The target is the bacterial HicB-like antitoxin of toxin-antitoxin system domain-containing protein.

Target sequence: MKTFGRIYRAIVEPDDPKGFVAILPAIPGLVAHGDSEETAVGLLRELLRNRLVQLEGAGQSLPEDNIQIVWDEEDEEAGAKLITVEV

Starting minibinder: MTEEERAEARRRAFQRAKAAGLSTIKAWLYRLIWRAIRRASRYSDERAEELLREVVDLAEEARDELPPGDKEAFEEFWRELVEFFERARLRARR

The two are predicted to dock like this:
């Protein structure tokens, strides 16, 4: 398994009617769903790894996770959590 | 929270995102689009559209403040995000 030695922050929250969703603020468009938080995060990690492999193979720089995470009360109401994923 | 309080919180967060830079603005708009998708599945299309209209207004405000060279890149980002919303909303209905 190729590793990049990079850590990205992810937001994980319940999805309705069921399951969980995980997104990466630093890379808009990456989203994964799962029946549990662990499944959603695991799938997101794989999507991220694949994106980084694709970018590296194309000779492009890898995106950094250096943005400010903006958070408001609606995120709290949704049950959103901020976690890290390592690839 | 009341709907007014929620709208004010989103506006305050948007101002923080603008101060933090373009990448943070994009991330915040993406978060808000995601919220609109969830409103469609949890409540109604009407509730989702109310938020989407607000997000469109915020995106236009951000775009108007960008240098000319960044506007085109922002338009591409925005187009992709709207397509993401439509695909995700249709799937949520199933």
């Amino acid at each position: 398994m190729k590793t990049f030695g990079r850590i990205y922050r992810a937001i994980v929250e319940p999805d309705d009617p069921k399951g969980f969703v995980a997104i990466l603020p630093a890379i808009p468009g990456l989203v994964a769903h799962g029946d549990s938080e662990e499944t959603a995060v695991g799938l997101l990690r794989e999507l991220l790894r694949n994106r980084l492999v694709q970018l590296e193979g194309a000779g492009q720089s890898l995106p950094e996770d250096n943005i400010q995470i903006v958070w408001d009360e609606e995120d709290e109401e949704a049950g959103a959590k901020l976690i890290t994923v390592e690839v | 929270m009341t709907e007014e309080e929620r709208a004010e919180a989103r506006r305050r967060a948007f101002q923080r995102a603008k101060a933090a830079g373009l990448s943070t603005i994009k991330a915040w708009l993406y978060r808000l689009i995601w919220r609109a998708i969830r409103r469609a599945s949890r409540y109604s299309d009407e509730r989702a559209e109310e938020l989407l209209r607000e997000v469109v207004d915020l995106a236009e405000e951000a775009r108007d403040e960008l240098p000319p060279g960044d506007k085109e890149a922002f338009e591409e980002f925005w187009r992709e995000l709207v397509e993401f919303f439509e695909r995700a909303r249709l799937r949520a209905r199933r």

All structures and binding outcomes here are computed predictions, not measurements.

The first variant makes two swaps in the binder, Arg10Val and Tyr30Phe. In the starting design, our initial reference, Arg10 on helix 1 forms a salt bridge with target Glu74, while Tyr30 on helix 2 lies against target Ile23, Pro28 and Gly29. Following these swaps, the binder is predicted to bind about as strongly as before, so neither is kept. Val10 only grazes Glu74, and Phe30 covers target Ile23, Gly29 and Val31. Binder Arg6 picks up a bridge to Glu74, which may compensate.

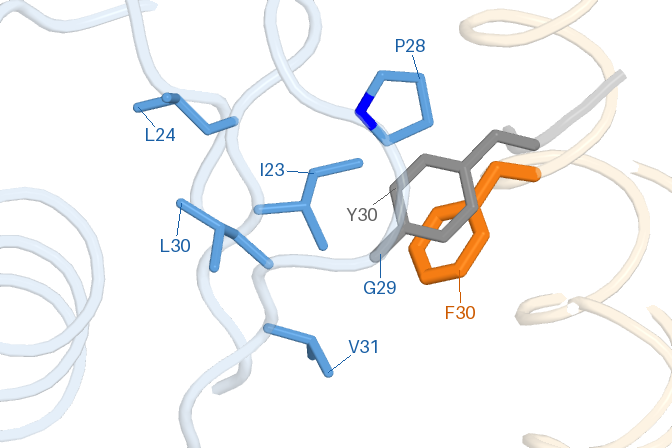
Tyr30Phe, with the old side chain in gray, the new in orange, and target residues including Ile23, Gly29 and Val31 in blue. Dashes in these pictures mark polar contacts in a single prediction; a bond that most other predictions lack is treated as absent in the text.

Next come Met1His, Arg31Ala and Arg38Val. The binder's N-terminal Met1 touches target Glu73. On helix 2, Arg31 contacts target Ile11 and pairs with Asp75, while Arg38 pairs with target Glu13. The predicted outcome for target engagement is a large loss. No reliable bound structure emerges, plausibly because two positive charges facing an acidic surface disappear together.

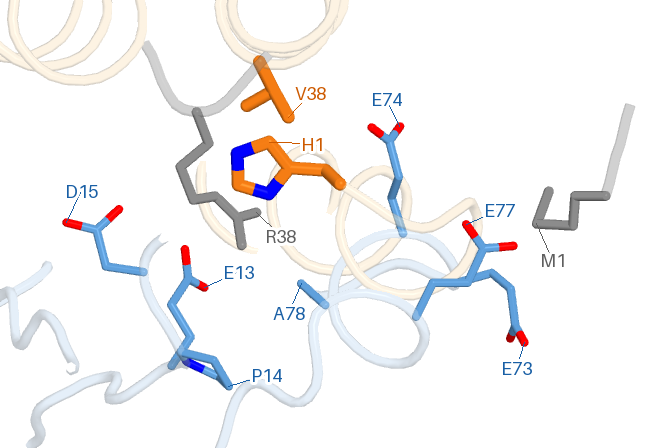
Arg38Val and Met1His, overlaid on the reference pose near target Glu13 and Glu73.

Tyr30Arg, Arg38Phe and Arg91Gln replace the ring over target Ile23, the partner of target Glu13, and a helix 4 residue outside the interface. Given these swaps, the binder is expected to bind much as before, and the reference stays. Arg30 retains only target Pro28, but Phe38 finds target Val21, Val31 and His33. That new packing may offset the lost salt bridge.

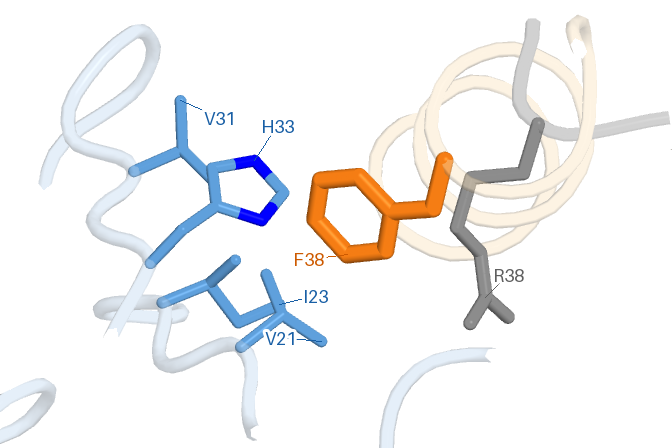
Arg38Phe beside target Val21, Val31 and His33, with the old binder overlaid on the new pose.

Trp34His, Arg35Trp and Ser41Asp all fall on helix 2. Trp34 rests on target Val21, Arg35 bridges to target Asp72, Glu74 and Asp75, and Ser41 brushes target Asp16. After these swaps, predicted binding is far weaker, with no dependable pose. Removing a positive charge and adding a negative one probably suits these acidic neighbors poorly, and histidine offers less hydrophobic surface than tryptophan.

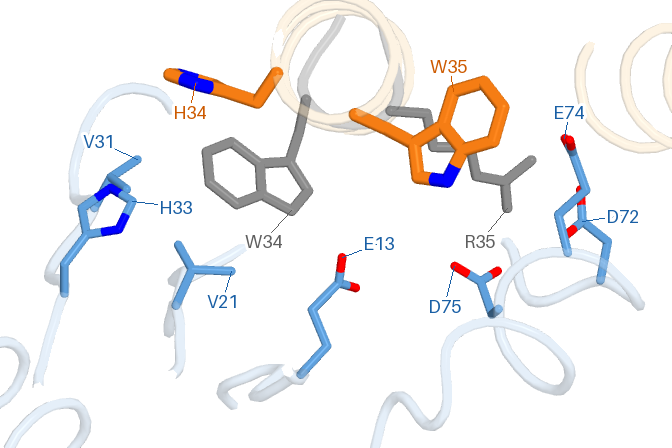
Arg35Trp and Trp34His, with target Val21, Asp72, Glu74 and Asp75.

Another variant combines Ala9Val, Arg10Lys and Arg38Phe. Ala9 on helix 1 skims target Asp72, while the arginines pair with target Glu74 and Glu13, respectively. The computed result is a large loss, and the binder cannot be placed with confidence. Phe38 and a swap at position 10 are each tolerated in earlier variants, so Val9 or the combination may be responsible.

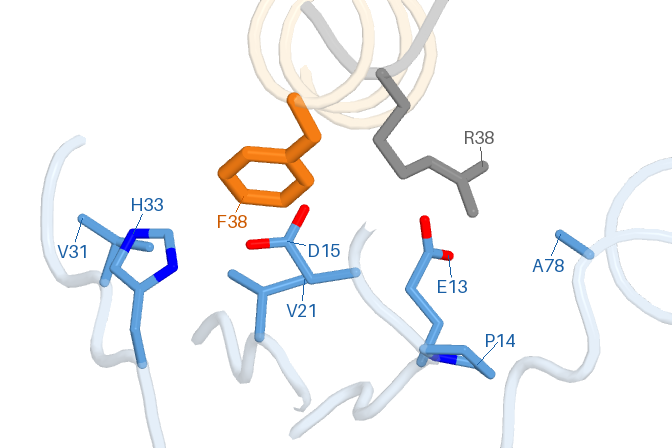
Arg38Phe, with target Glu13, Val21, Val31 and His33.

Thr24Lys, Arg31His and Arg42Lys span helix 2. Thr24 hydrogen-bonds to the backbone of target Gln68, Arg31 pairs with target Asp75, and Arg42 leans on target Asp16. With these swaps, the binder is predicted to bind worse. The pose shifts: Lys24 only grazes target Asn66 and Ile67, His31 bonds to the backbone of target Val70, and Lys42 reaches target Glu77 and Ala78. These contacts apparently cannot replace the Gln68 bond and Asp75 bridge.

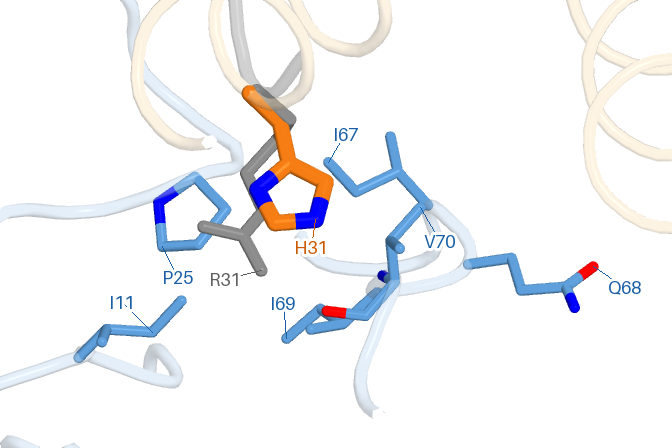
Arg31His near target Pro25, Ile69 and Val70, with the old binder overlaid on the new pose.

Arg31Lys changes the same neighbor of target Ile11 and Asp75, alongside Gly69Glu and Val82Arg on helix 4, away from the interface. Following these swaps, the binder is predicted to bind more strongly, and this becomes the reference. Lys31 keeps the Asp75 bridge, touches target Ile23 and hydrogen-bonds to the backbone of target Val70. Lysine may fit this site well, although the helix 4 swaps, still without steady contacts, could help indirectly.

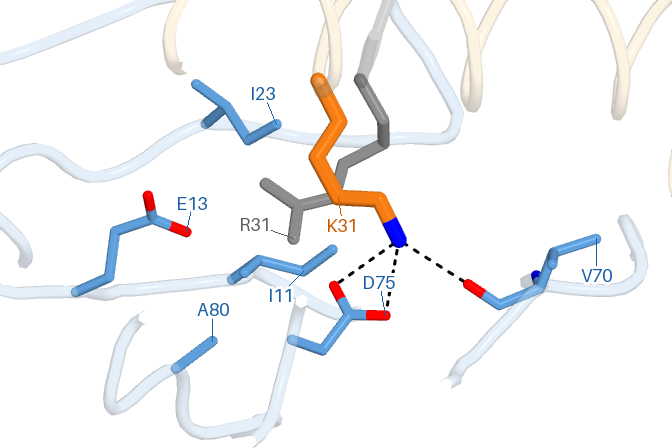
Arg31Lys among target Ile11, Ile23, Val70 and Asp75.

Now consider Met1Arg, Ala20Asn and Arg38Met. Met1 lies along target Glu73, Glu74 and Glu77, Ala20 on helix 1 touches target Gln68, and Arg38 bridges to target Glu13. The modelled effect on engagement is a large loss. Arg1 pairs with Glu77 and Asn20 stays against Gln68, but Met38 has no lasting contact. Unlike Phe38 in the tolerated variant, it seems to give up the charge for nothing in return.

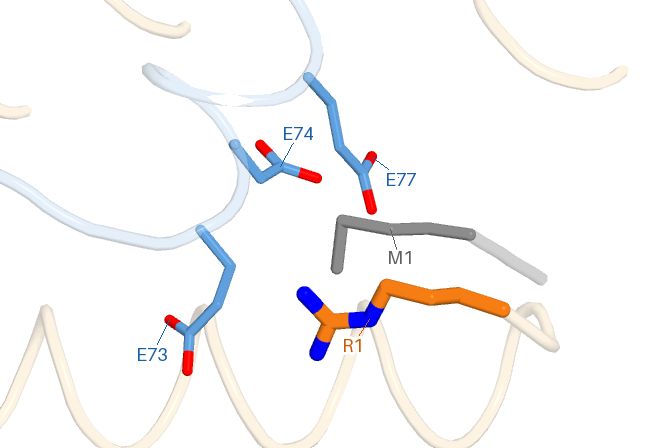
Met1Arg beside target Glu73, Glu74 and Glu77.

Ala27Trp, Trp28Phe and Arg39Phe rearrange the aromatic rings on helix 2. Ala27 meets target Pro25, Trp28 covers target Val70, and Arg39 pairs with target Glu74 and Glu77. So altered, the binder is expected to bind worse. Trp27 spreads across target Ile11, Pro25, Ile69 and Val70, but Phe28 hardly reaches the target, Phe39 disengages, and binder Lys31 loses its bond to Val70. The bulky tryptophan may gain contact at its neighbors' expense.

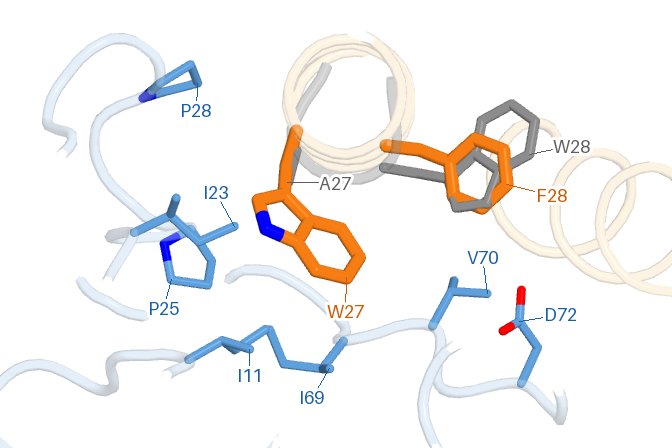
Ala27Trp and Trp28Phe, with target Ile11, Pro25, Ile69 and Val70.

Ala20Pro, Arg42Ser and Phe77Asn follow. Ala20 sits against target Gln68, Arg42 bridges to target Asp16, and Phe77 on helix 4 brushes target Pro28. After these swaps, computed binding is far weaker, and no convincing complex forms. Proline may disturb helix 1, while replacing phenylalanine with a polar residue could loosen the fold.

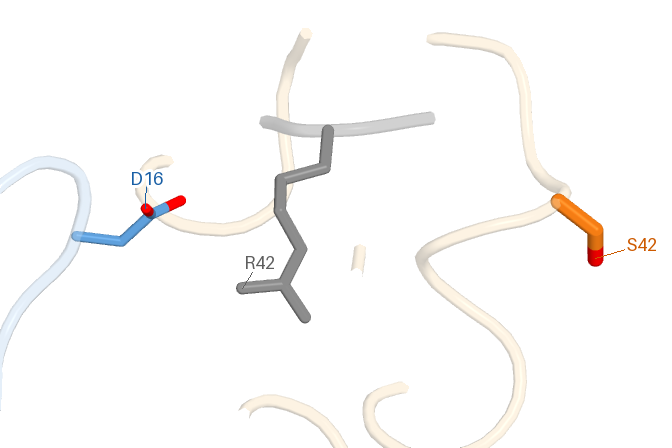
Arg42Ser, overlaid on the reference pose beside target Asp16.

Ser23Asn, Trp28Tyr and Trp34Leu alter helix 2, where Ser23 touches target Ile67, Trp28 covers target Val70, and Trp34 now rests on target Val31 and His33. The predicted outcome is an improvement, and all three enter the reference. Asn23 makes only faint contact, Tyr28 keeps Val70 and hydrogen-bonds to target Asp72, and Leu34 settles against target Ile23. The added hydroxyl and the smaller hydrophobic side chain may both contribute.

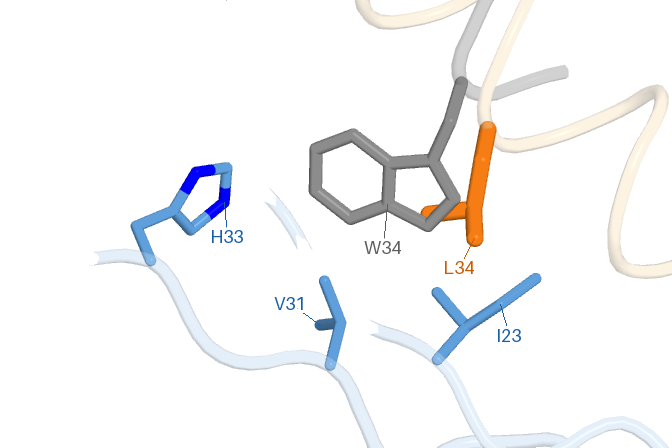
Trp34Leu beside target Ile23, Val31 and His33.

Arg35Asn, Arg39Lys and Arg42Lys replace a row of helix 2 arginines. Arg35 pairs with target Asp72, Glu74 and Asp75, Arg39 skims Glu74, and Arg42 pairs with target Asp16. Given these swaps, the binder is expected to bind about the same, so the reference stands. Asn35 hydrogen-bonds to Glu74, Lys39 stays marginal and Lys42 lets go. The pose differs, and the contacts do not explain why losing these bridges is tolerated.

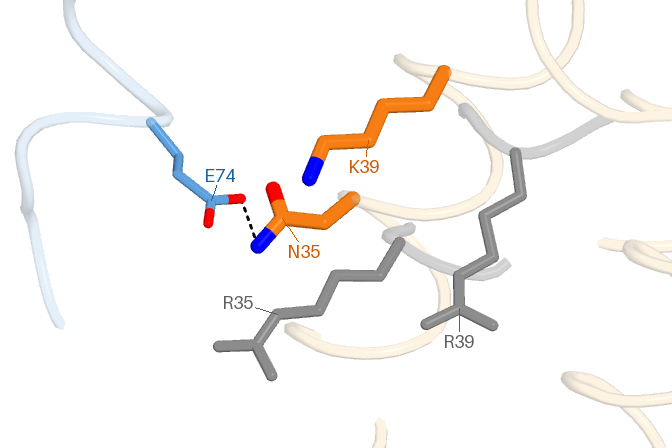
Arg35Asn and Arg39Lys near target Glu74, with the old binder overlaid on the new pose.

Ala9Arg and Ile37Lys add positive charge to helices 1 and 2. Ala9 touches target Glu73, while Ile37 has no steady partner. Following these swaps, predicted binding is stronger, and both are carried forward. Arg9 bridges to target Glu73 and Glu77, and Lys37 pairs with target Asp15 and bonds to the backbone of Asp16. These long, basic side chains probably help by reaching separate acidic patches.

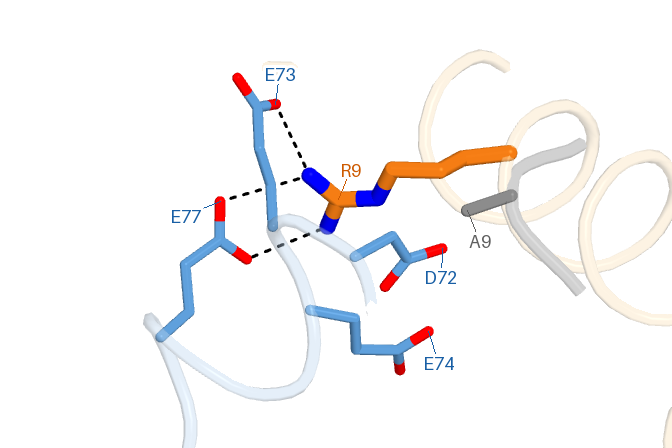
Ala9Arg, with target Asp72, Glu73, Glu74 and Glu77.

The next variant carries Arg9Phe, Arg16Asn and Arg38Leu. Arg9 holds its new bridges, and Arg16 on helix 1 lies against target Val70. Arg38 now pairs with target Glu13 and Asp16 and bonds to the target backbone at Pro14 and Ala78. The computed effect is a large loss. Phe9 merely touches target Glu73, Asn16 and Leu38 scarcely reach the target, and binder Lys37 loses its bridge. Neutral side chains apparently cannot sustain this polar network.

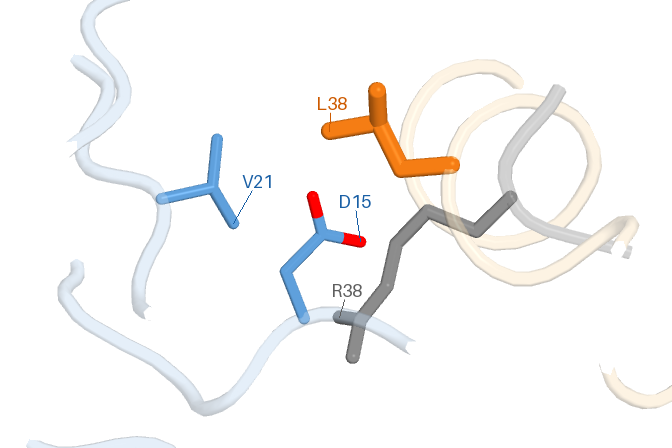
Arg38Leu near target Asp15 and Val21, with the old binder overlaid on the new pose.

Lys37Leu, Arg42Asp and Phe84Gln come next. Lys37 and Arg42 engage the target's Asp15–Asp16 loop, and Phe84 on helix 4 covers target Val31 and His33. With these swaps, the binder is predicted to bind worse. None of the new residues holds a contact. Asp42 may be repelled by the acidic loop, leucine cannot form a salt bridge, and glutamine is probably a poor partner for Val31.

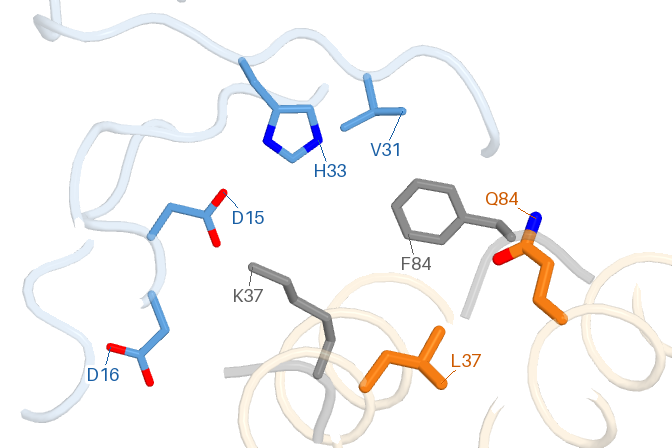
Lys37Leu and Phe84Gln, with target Asp15, Asp16, Val31 and His33.

Ala27Thr, Tyr30Phe and Phe85Tyr each add or remove a hydroxyl. Ala27 meets target Pro25, Tyr30 covers target Ile23, Gly29 and Val31, and Phe85 on helix 4 lies outside the interface. After these swaps, the binder is predicted to bind more strongly, and it becomes the reference. Thr27 and Phe30 keep the same partners, Tyr85 stays out of contact, and binder Asn23 closes on target Ile67. A snugger fit is possible, but the contacts explain little, and Tyr30Phe brings no gain in its earlier pairing.

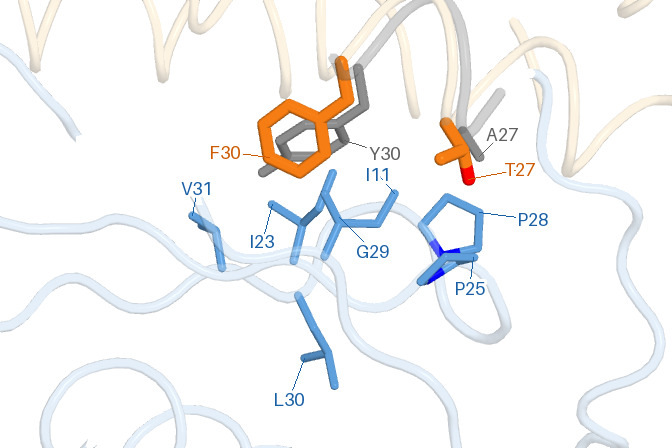
Tyr30Phe and Ala27Thr, with target Ile23, Pro25, Gly29 and Val31.

Thr27Asp, Arg35Gly and Phe77Ala act on helices 2 and 4. Thr27 touches target Pro25, Arg35 now bridges to target Glu13 and Asp75, and Phe77 rests on target Pro28. The predicted outcome is a large loss, with no trustworthy pose. Likely contributors are a charge placed against a nonpolar surface, a helix loosened by glycine, and the missing bridges and ring.

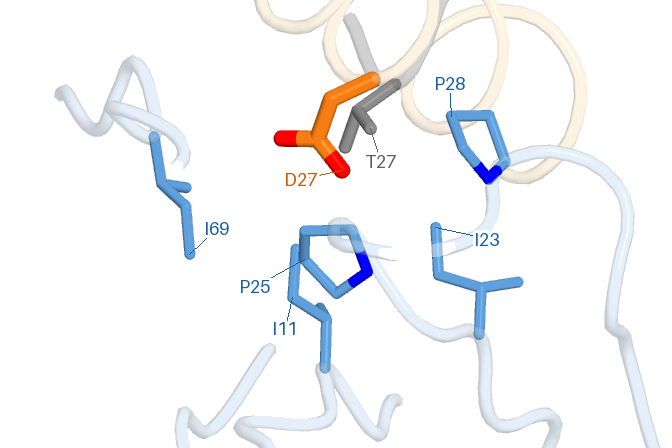
Thr27Asp, overlaid on the reference pose near target Ile23, Pro25 and Pro28.

The best design overall carries Ala9Arg, Ser23Asn, Ala27Thr, Trp28Tyr, Tyr30Phe, Arg31Lys, Trp34Leu, Ile37Lys, Gly69Glu, Val82Arg and Phe85Tyr. Its interface is confidently modelled, and it is predicted to bind far better than the start.

Final sequence: MTEEERAERRRRAFQRAKAAGLNTIKTYLFKLILRAKRRASRYSDERAEELLREVVDLAEEARDELPPEDKEAFEEFWRELREFYERARLRARR

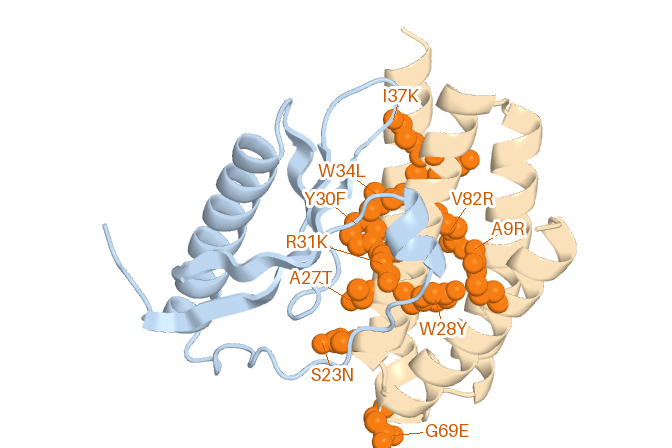
The final complex, with the target in pale blue, the binder in pale orange, and side chains that differ from the start as orange spheres.

Against this target, the predictions favor a hydrophobic patch flanked by positive charge, mostly on binder helix 2. Phe30 and Leu34 cover the target's Val21, Ile23 and Val31, supported by binder Phe77 and Phe84. Binder position 27 suits a small, uncharged residue against target Pro25, and binder Thr24 supplies a hydrogen bond to the target backbone.

Around that patch, the predictions favor long, basic binder side chains: Arg9 for target Glu73 and Glu77, Lys31 for target Asp75, and Lys37 and Arg38 for the target's Glu13, Asp15 and Asp16. Binder Arg35 joins this network, though asparagine there, like phenylalanine at 38, is tolerated in one variant.

Because the swaps come in groups, each position's role is an inference. Still, the predictions argue against removing well-paired charges without replacement contacts, placing acids near target Asp16, crowding or charging binder position 27, stripping the contacting rings from helix 4, and putting proline or glycine into the interface helices.